# Minibinder substitutions against the FMN reductase RutF

The target was FMN reductase (NADH) RutF from Alphaproteobacteria.

Target sequence: MPTQDPEPSRLPLDTTSFREAMSRIAAAVHVVTTDGPGGRQGATVSAACSVSDDPASILICLNRQTRMHSAVLKNRCFCLNTLTHDHQEISDTFAGRFDLEIPDRFVKGEWTNLATGCPALDSARLSVDCDIYSVSEMGTHSIIVGTVVDLRMTDPGKSLLYVRRGYKSLDT

Starting minibinder: SLIEKQRAYLESEAFEKAFKEAAKDSKDGKLNMAEISKLAEKIDAENGVALAKVLHGDPGLQAEEKISLEELRLMLKQKVENQ

Structure prediction before any mutation:
Amino acid sequence: MPTQDPEPSRLPLDTTSFREAMSRIAAAVHVVTTDGPGGRQGATVSAACSVSDDPASILICLNRQTRMHSAVLKNRCFCLNTLTHDHQEISDTFAGRFDLEIPDRFVKGEWTNLATGCPALDSARLSVDCDIYSVSEMGTHSIIVGTVVDLRMTDPGKSLLYVRRGYKSLDT
Amino acid sequence: SLIEKQRAYLESEAFEKAFKEAAKDSKDGKLNMAEISKLAEKIDAENGVALAKVLHGDPGLQAEEKISLEELRLMLKQKVENQ
């Protein structure tokens, strides 16, 4: 009685080709933050999107090998802070461009807490404050779905985008 | 021109050697963004190619993620063309 796996899958795509392809997507740039029992952390991301409007929910993807990932899971909350064209230095800082410890990274902006206690960037285009709803794994990353418990929107001018590994501004 | 110097450097044996020296203590021979930034500054001081000037964070790479020599070469080539 055969209990064998299905036919072999197609050959896996190499990481370099995949990263090149993803660089062609014009993406909004965010800093995701967290604070609580696991400590204060932040990370620059582009892997974020809306999920549902009932309940209001978003997702982010975080590498499971990072301190940010560990902190988010322990804190059970995160805040997505969408950046403007004026925030290139903040984006670089939370992407690890500079060799700074976490407290020194937060000095680059002004932050207040919303409902969860996760730092919200005062000058962000948008802050989306979330309780974690679910965590699932795919390869090296977790897909983290959050239910939105607070929002803050500003009118900060041009949006910050990232495409072909360069920052671009979009007037909106 | 500076762009022609940058392109030539990124294809050179000198670039490969500089990366491997920076990665000598790395378990997988890869560097994260902070290490790449330090490498670019060292390259610029020695070669005058201004790679640190075009380097910035990559929102598609989280801060502790590491990349290989070939991935860095492709990233920098693209950043040079976008300057």
């Amino acid at each position: 009685m055969p209990t064998q796996d299905p036919e072999p899958s197609r050959l896996p795509l190499d990481t370099t080709s995949f990263r090149e392809a993803m660089s062609r997507i014009a993406a909004a740039v965010h800093v995701v933050t967290t604070d609580g029992p696991g400590g204060r952390q932040g990370a620059t991301v582009s892997a974020a999107c809306s999920v549902s409007d009932d309940p209001a929910s978003i997702l982010i993807c975080l590498n499971r090998q990072t301190r940010m990932h560990s902190a988010v899971l322990k804190n059970r909350c995160f805040c997505l802070n969408t950046l403007t064209h004026d925030h290139q230095e903040i984006s670089d800082t939370f992407a690890g461009r500079f060799d700074l410890e976490i407290p020194d990274r937060f000095v680059k902006g002004e932050w207040t807490n919303l409902a969860t206690g996760c730092p919200a960037l005062d000058s962000a285009r948008l802050s989306v404050d979330c309780d974690i709803y679910s965590v699932s794994e795919m390869g090296t990353h977790s897909i983290i779905v959050g239910t939105v418990v607070d929002l803050r929107m500003t009118d900060p001018g041009k949006s910050l985008l990232y495409v072909r590994r360069g920052y671009k501004s979009l007037d909106t | 021109s500076l762009i022609e110097k940058q392109r030539a450097y990124l294809e050179s044996e000198a670039f490969e050697k500089a990366f491997k020296e920076a990665a000598k203590d790395s378990k997988d021979g890869k560097l994260n963004m902070a290490e790449i930034s330090k490498l670019a500054e060292k390259i610029d001081a020695e070669n005058g190619v201004a790679l640190a000037k075009v380097l910035h964070g990559d929102p598609g790479l989280q801060a502790e993620e590491k990349i290989s020599l070939e991935e860095l070469r492709l990233m920098l080539k693209q950043k040079v063309e976008n300057q």

All structures and changes in binding described here are computational predictions, not observations.

Variant 1. M33W/G57Q/Q78E was predicted to bind far more weakly than the starting design, which remained the current lead. Binder Met33 had rested on target Gly96 and Arg97, the Gly57 backbone had hydrogen-bonded to target Asp92 and Tyr162, and Gln78 to target Glu20 and Arg165. The variant could not be placed reliably. A glutamate facing target Glu20 may have been repelled, but the other substitutions could also be responsible.

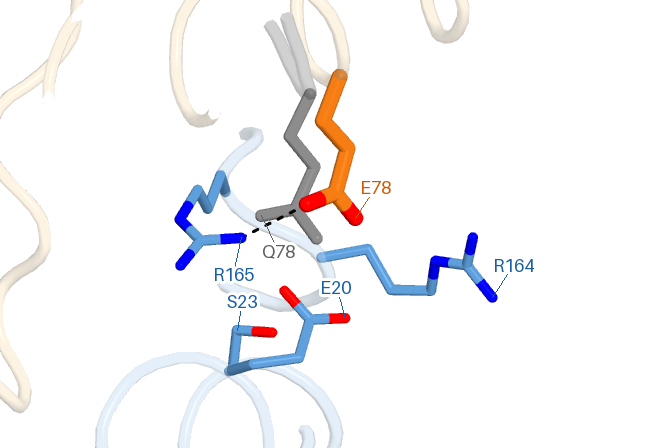
Q78E with target Glu20, Ser23, Arg164 and Arg165; the old side chain is gray, the new one orange and the target's residues blue. Only one of the repeated predictions is pictured each time, with dashes for its possible hydrogen bonds; some don't hold up in repeat predictions, and the text doesn't count them.

Variant 2. With A63P/Q78H/N82R, computed binding went down sharply, and the lead was kept. Binder Ala63 had lain against target Ala95, while Gln78 and Asn82 had engaged the target's Arg164–Arg165 loop. No dependable pose emerged. Proline may have strained the binder's loop, or the new arginine may have been repelled by the target's arginines.

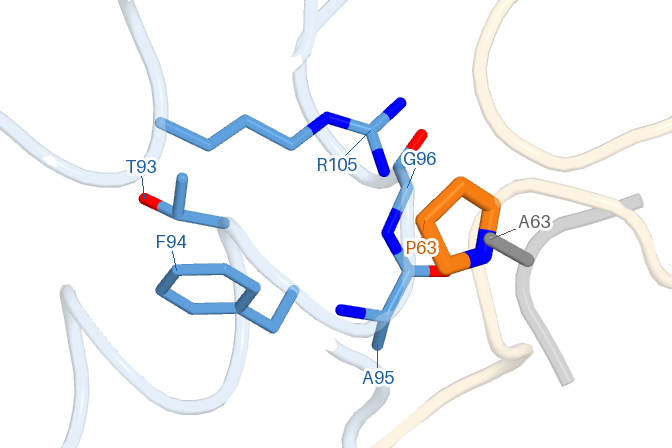
A63P, overlaid on the earlier design's pose, with target Phe94, Ala95 and Gly96.

Variant 3. D58Y/E65D scored below the current lead in predicted binding and was dropped. Binder Asp58 had packed against target Tyr162, and Glu65 had hydrogen-bonded to target Asn63. The new contacts were uncertain. Tyrosine needs much more room than aspartate, while the shorter acid at 65 may not have reached its partner.

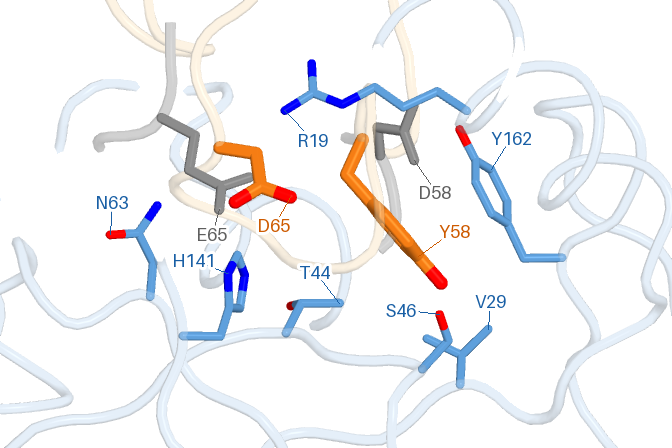
D58Y/E65D with target Arg19, Asn63 and Tyr162.

Variant 4. G57N was predicted to weaken binding and was not kept. Binder Asn57 retained the backbone hydrogen bond to target Asp92 and met target Ala95, but lost the bond to target Tyr162. Binder Met33 and Ala34 also lost hold of target Gly96, and new packing of Glu71 on target Thr16 and Arg19 did not compensate. Glycine permits backbone angles that most residues resist, so a side chain here probably shifted the loop.

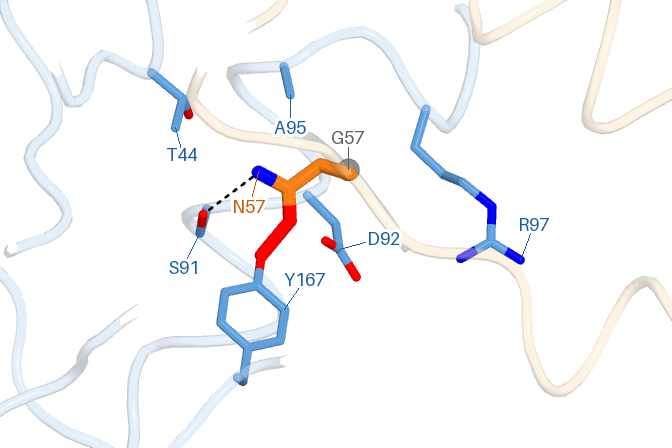
G57N with target Asp92, Ala95 and Arg97.

Variant 5. P59Y/Q78T was predicted to be highly damaging, leaving the lead unchanged. Binder Pro59 had nestled against target Val29, Thr44 and Tyr162, a largely nonpolar surface suited to its compact ring. The variant's position was unresolved. Tyrosine may have overfilled that site, and threonine at 78 may have fallen short of target Glu20 and Arg165.

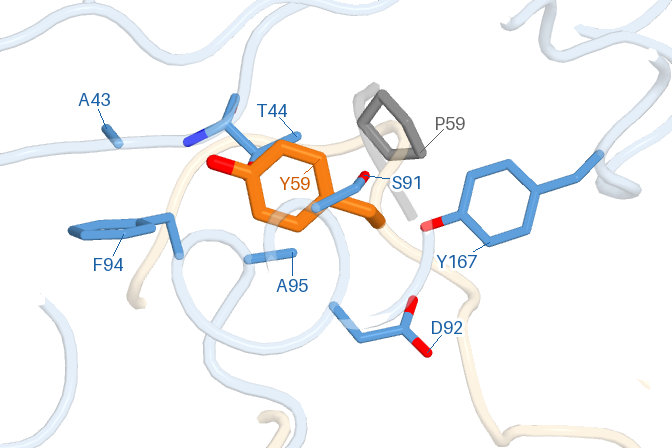
P59Y, overlaid on the earlier design's pose, with target Thr44, Phe94, Ala95 and Tyr167.

Variant 6. Computed binding fell steeply for L61E/E71D, which was discarded. Binder Leu61 had only grazed target Arg19, whereas Glu71, in helix 4, had formed a salt bridge with it. No reliable complex was obtained. Aspartate keeps the charge with less reach, and a charge at 61 may have unsettled the binder's loop.

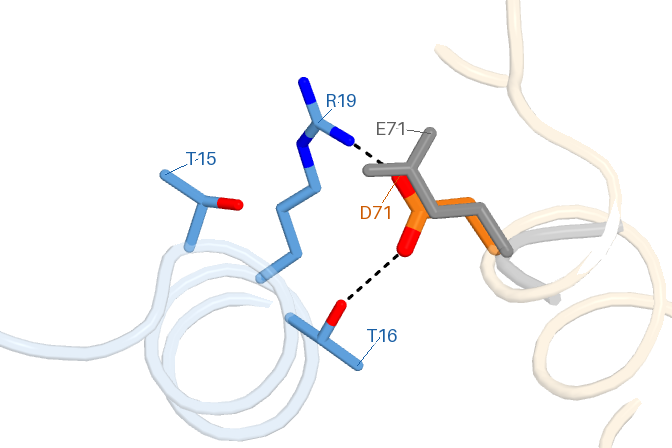
E71D with target Thr15, Thr16 and Arg19.

Variant 7. A52P/D58L/M75Q was predicted to bind more weakly than the current lead and was set aside. The backbone of binder Ala52 had hydrogen-bonded to target Arg97, Asp58 had lain against target Tyr162, and Met75 against target Arg165. What replaced these contacts was unclear. Proline restricts the backbone and might have misaligned the bond to target Arg97, though it was not tested alone.

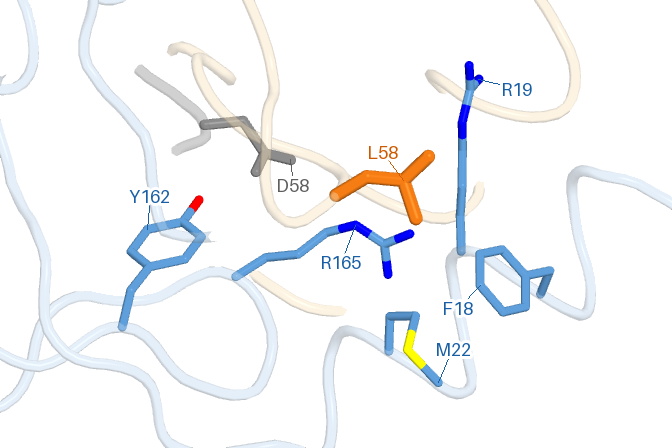
D58L, overlaid on the earlier design's pose, with target Arg19, Tyr162 and Arg165.

Variant 8. E64R/M75Y scored far below the lead in predicted binding and was not adopted. Binder Glu64 had packed on target Thr66 and held target Arg67 by both a salt bridge and a hydrogen bond to its backbone. The variant had no trustworthy pose. Reversing the charge plausibly turned attraction into repulsion, while tyrosine at 75 added bulk near target Arg165.

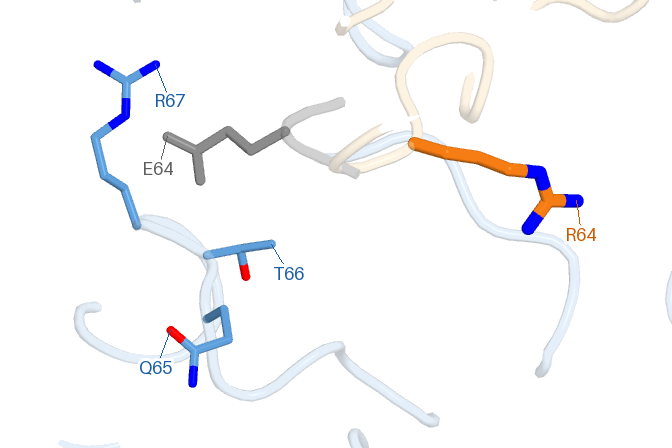
E64R, overlaid on the earlier design's pose, with target Gln65, Thr66 and Arg67.

Variant 9. L61F/Q62R was predicted to weaken binding greatly, so the lead stood. Binder Gln62 had fitted against target Leu62 and Asn63 and hydrogen-bonded to the backbone of target Cys61 and Asn63. The new arrangement could not be determined. An amide both donates and accepts hydrogen bonds, which arginine cannot mimic, and phenylalanine may have crowded target Arg19.

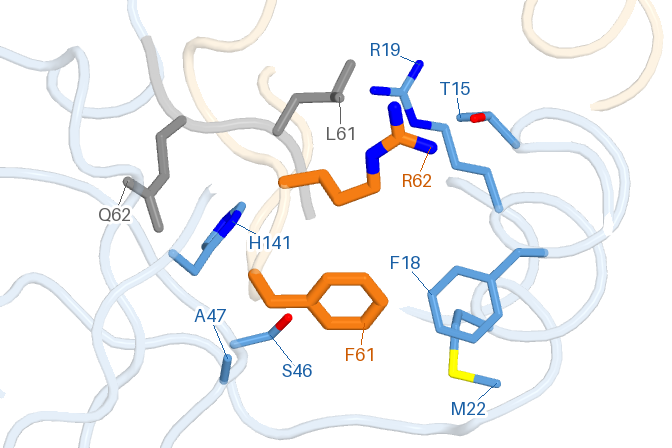
L61F/Q62R, overlaid on the earlier design's pose, with target Phe18, Arg19, Ser46 and His141.

Variant 10. For E64A/E71K/L74H, computed binding dropped a long way, and none of the substitutions was kept. Binder Glu64 and Glu71 had paired with target Arg67 and Arg19, respectively, while Leu74 had only brushed target Thr16. Although the pose was uncertain, neither alanine nor lysine could have made those salt bridges, a likely contributor to the decline.

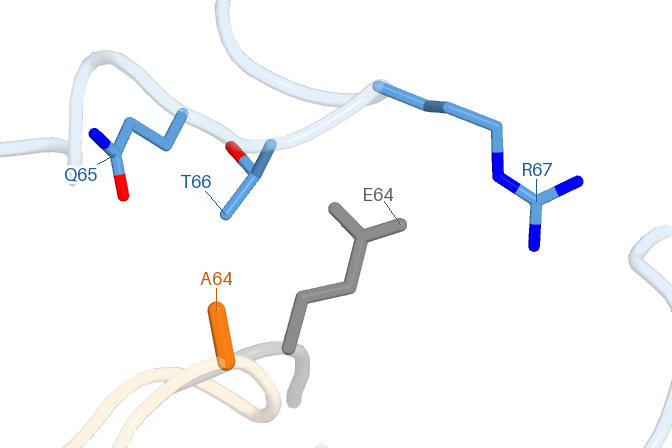
E64A with target Gln65, Thr66 and Arg67.

Variant 11. S37A/L74I/Q78Y was predicted to bind more tightly and became the current lead. Binder Tyr78 kept the hydrogen bond to target Glu20, gave up the one to target Arg165, and packed against both residues and target Arg164. A ring that lies along long side chains while offering a hydroxyl plausibly suited this patch, although its effect was not isolated. Binder Ala37 lost serine's hydrogen bond to the target Arg97 backbone, and Ile74 made only light contact. Elsewhere, binder Asp58 gained a hydrogen bond to target Tyr162 and Pro59 reached target Tyr167. The Glu71 salt bridge lapsed, as did the backbone bonds from binder Ala34 to target Gly96 and from Gly57 to target Tyr162.

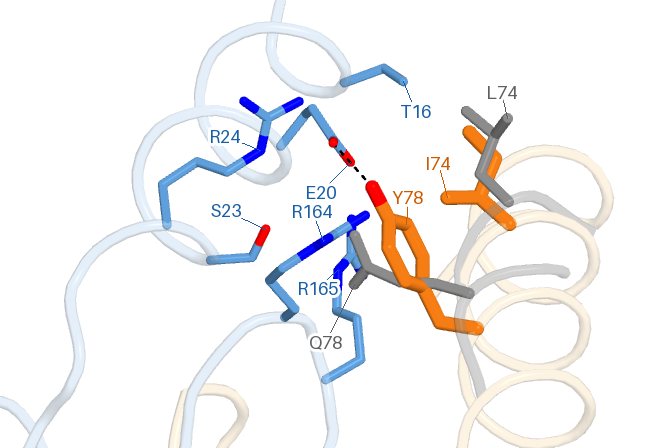
L74I/Q78Y with target Thr16, Glu20, Arg164 and Arg165.

Variant 12. L61F/E64W/E65L was predicted to be severely damaging to the new lead and was dropped. Binder Glu64 and Glu65 had made polar contacts with target Arg67 and Asn63. No clear binding mode remained. The hydrophobic replacements probably could not satisfy these partners, and the added bulk at 61 may have contributed.

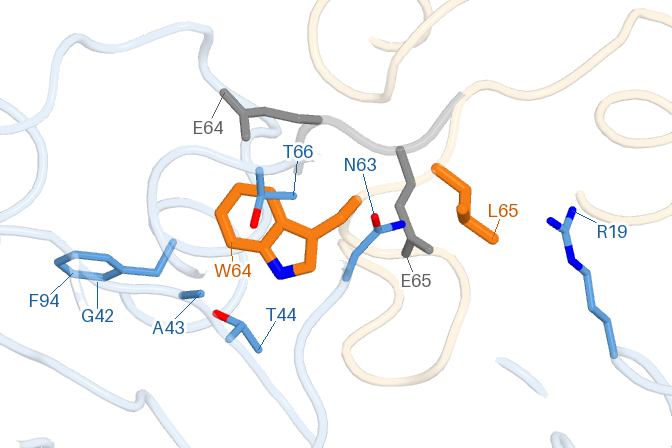
E64W/E65L with target Thr44, Asn63, Thr66 and Phe94.

Variant 13. K38Q/D58N/E70Q scored well below the current lead in computed binding, a large loss that was not carried forward. In that lead, binder Lys38 formed a salt bridge with target Asp99 and Asp58 with target Arg19, while Glu70 had no lasting contact. The variant could not be positioned with confidence. Neutral amides cannot form these ion pairs, which may explain the result.

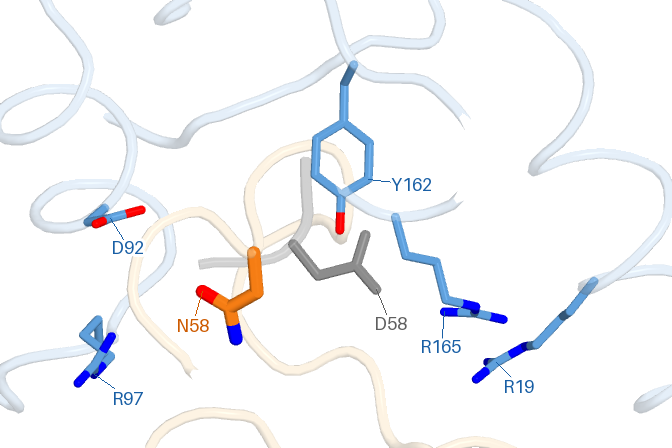
D58N with target Arg19, Tyr162 and Arg165.

Variant 14. A63G/E65R/E71Y was predicted to bind much more weakly, and the lead was retained. Binder Ala63 had packed on target Ala95 and Glu65 had bonded to target Asn63, but Glu71 by now only skimmed the target helix around Arg19. The new contacts were unresolved. Glycine may have loosened the loop, and arginine may have been a poor substitute beside target Asn63.

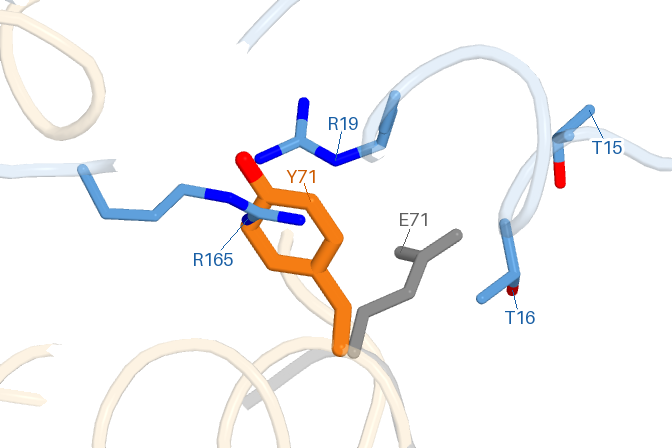
E71Y, overlaid on the earlier design's pose, with target Thr15, Thr16 and Arg19.

Variant 15. H56S was predicted to be advantageous and became the current lead. Binder His56 had packed on target Tyr167, whereas Ser56 only lightly touched target Asp92, Arg97 and Tyr167, so its own contacts did not explain the gain. The smaller residue may have let the loop settle differently. The binder Pro59 backbone gained a hydrogen bond to target Ser46 and Glu71 recovered its salt bridge with target Arg19, although Asp58 lost its hydrogen bond to target Tyr162.

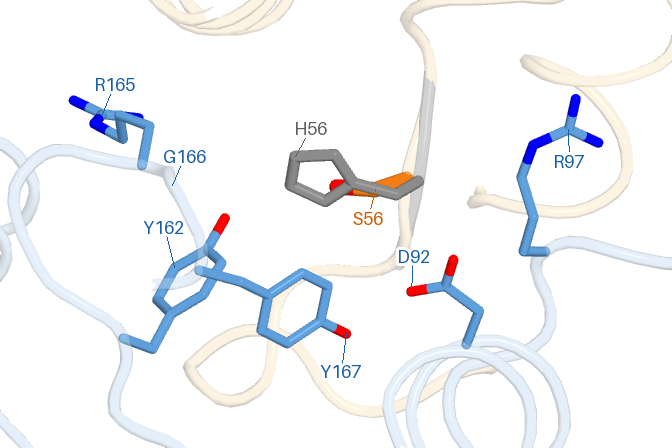
H56S with target Asp92, Arg97 and Tyr167.

Variant 16. With A34P/E70L, computed binding went up, and this variant took over as the current lead. Binder Ala34 had packed on target Asp99; Pro34 covered target Gly96 as well. Proline is often comfortable near the start of a helix and may have steadied helix 3, while Leu70 merely brushed target Thr16. Neither was tried alone. Binder Gly57 regained its bond to target Tyr162, and Gln62 traded its bond to target Cys61 for one to Thr66. Binder Pro59 lost its contacts with target Ser46 and Tyr167.

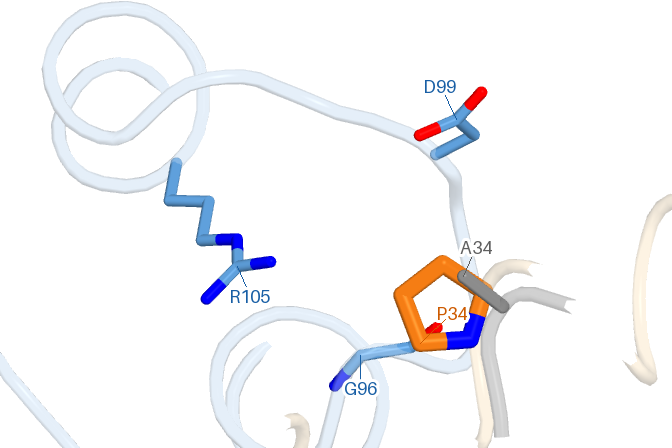
A34P with target Gly96, Asp99 and Arg105.

Variant 17. D58E/E64D/K79H was predicted to weaken binding drastically and was not kept. Binder Asp58 had packed on target Tyr162, Glu64 had held target Arg67, and Lys79 had hydrogen-bonded to target Tyr162 and the Arg165 backbone. No convincing pose was found. Both acids kept their charge, so altered reach may have mattered, as may the loss of the long lysine.

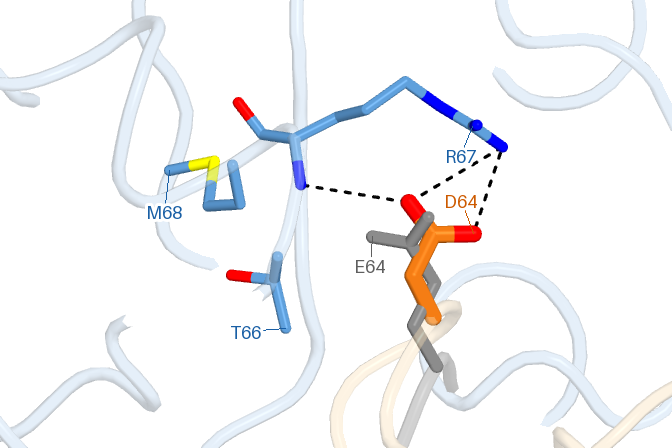
E64D with target Thr66, Arg67 and Met68.

The best design was variant 16, carrying A34P/S37A/H56S/E70L/L74I/Q78Y. It was predicted to bind far more tightly than the starting design, with a confidently modelled interface.

Final sequence: SLIEKQRAYLESEAFEKAFKEAAKDSKDGKLNMPEIAKLAEKIDAENGVALAKVLSGDPGLQAEEKISLLELRIMLKYKVENQ

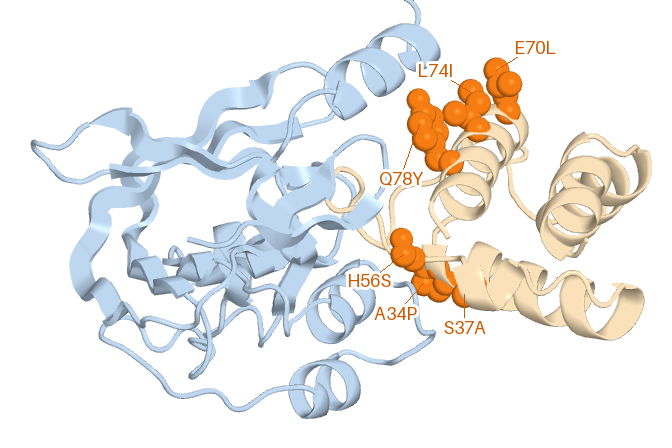
The final complex, with the target pale blue, the binder pale orange and side chains that differ from the start as orange spheres.

The predictions favored a compact central binder loop: glycine at 57, bonding through its backbone to target Asp92 and Tyr162, serine rather than histidine at 56, and proline at 59 against target Val29, Thr44 and Tyr162. Only the preferences at 56 and 57 rested on single substitutions. The best design also kept binder Asp58 against target Tyr162, a small Ala63 on target Ala95, and the backbone bonds from positions 52 and 55 to target Arg97.

Around that loop, the predictions favored polar side chains of matching length and charge: binder Gln62 and Glu65 for target Asn63, Glu64 for target Arg67, Glu71 near target Arg19, and Lys38 for target Asp99. In the binder's helices, the favored combination placed Met33 and Pro34 over target Gly96, Tyr78 across target Glu20, Arg164 and Arg165, and Lys79 and Asn82 as hydrogen-bond partners for the target's 162–165 segment. The predictions argued against adding a side chain at 57 and, less directly, against bulky residues in the central loop or removing, reversing or shortening the charges that face the target.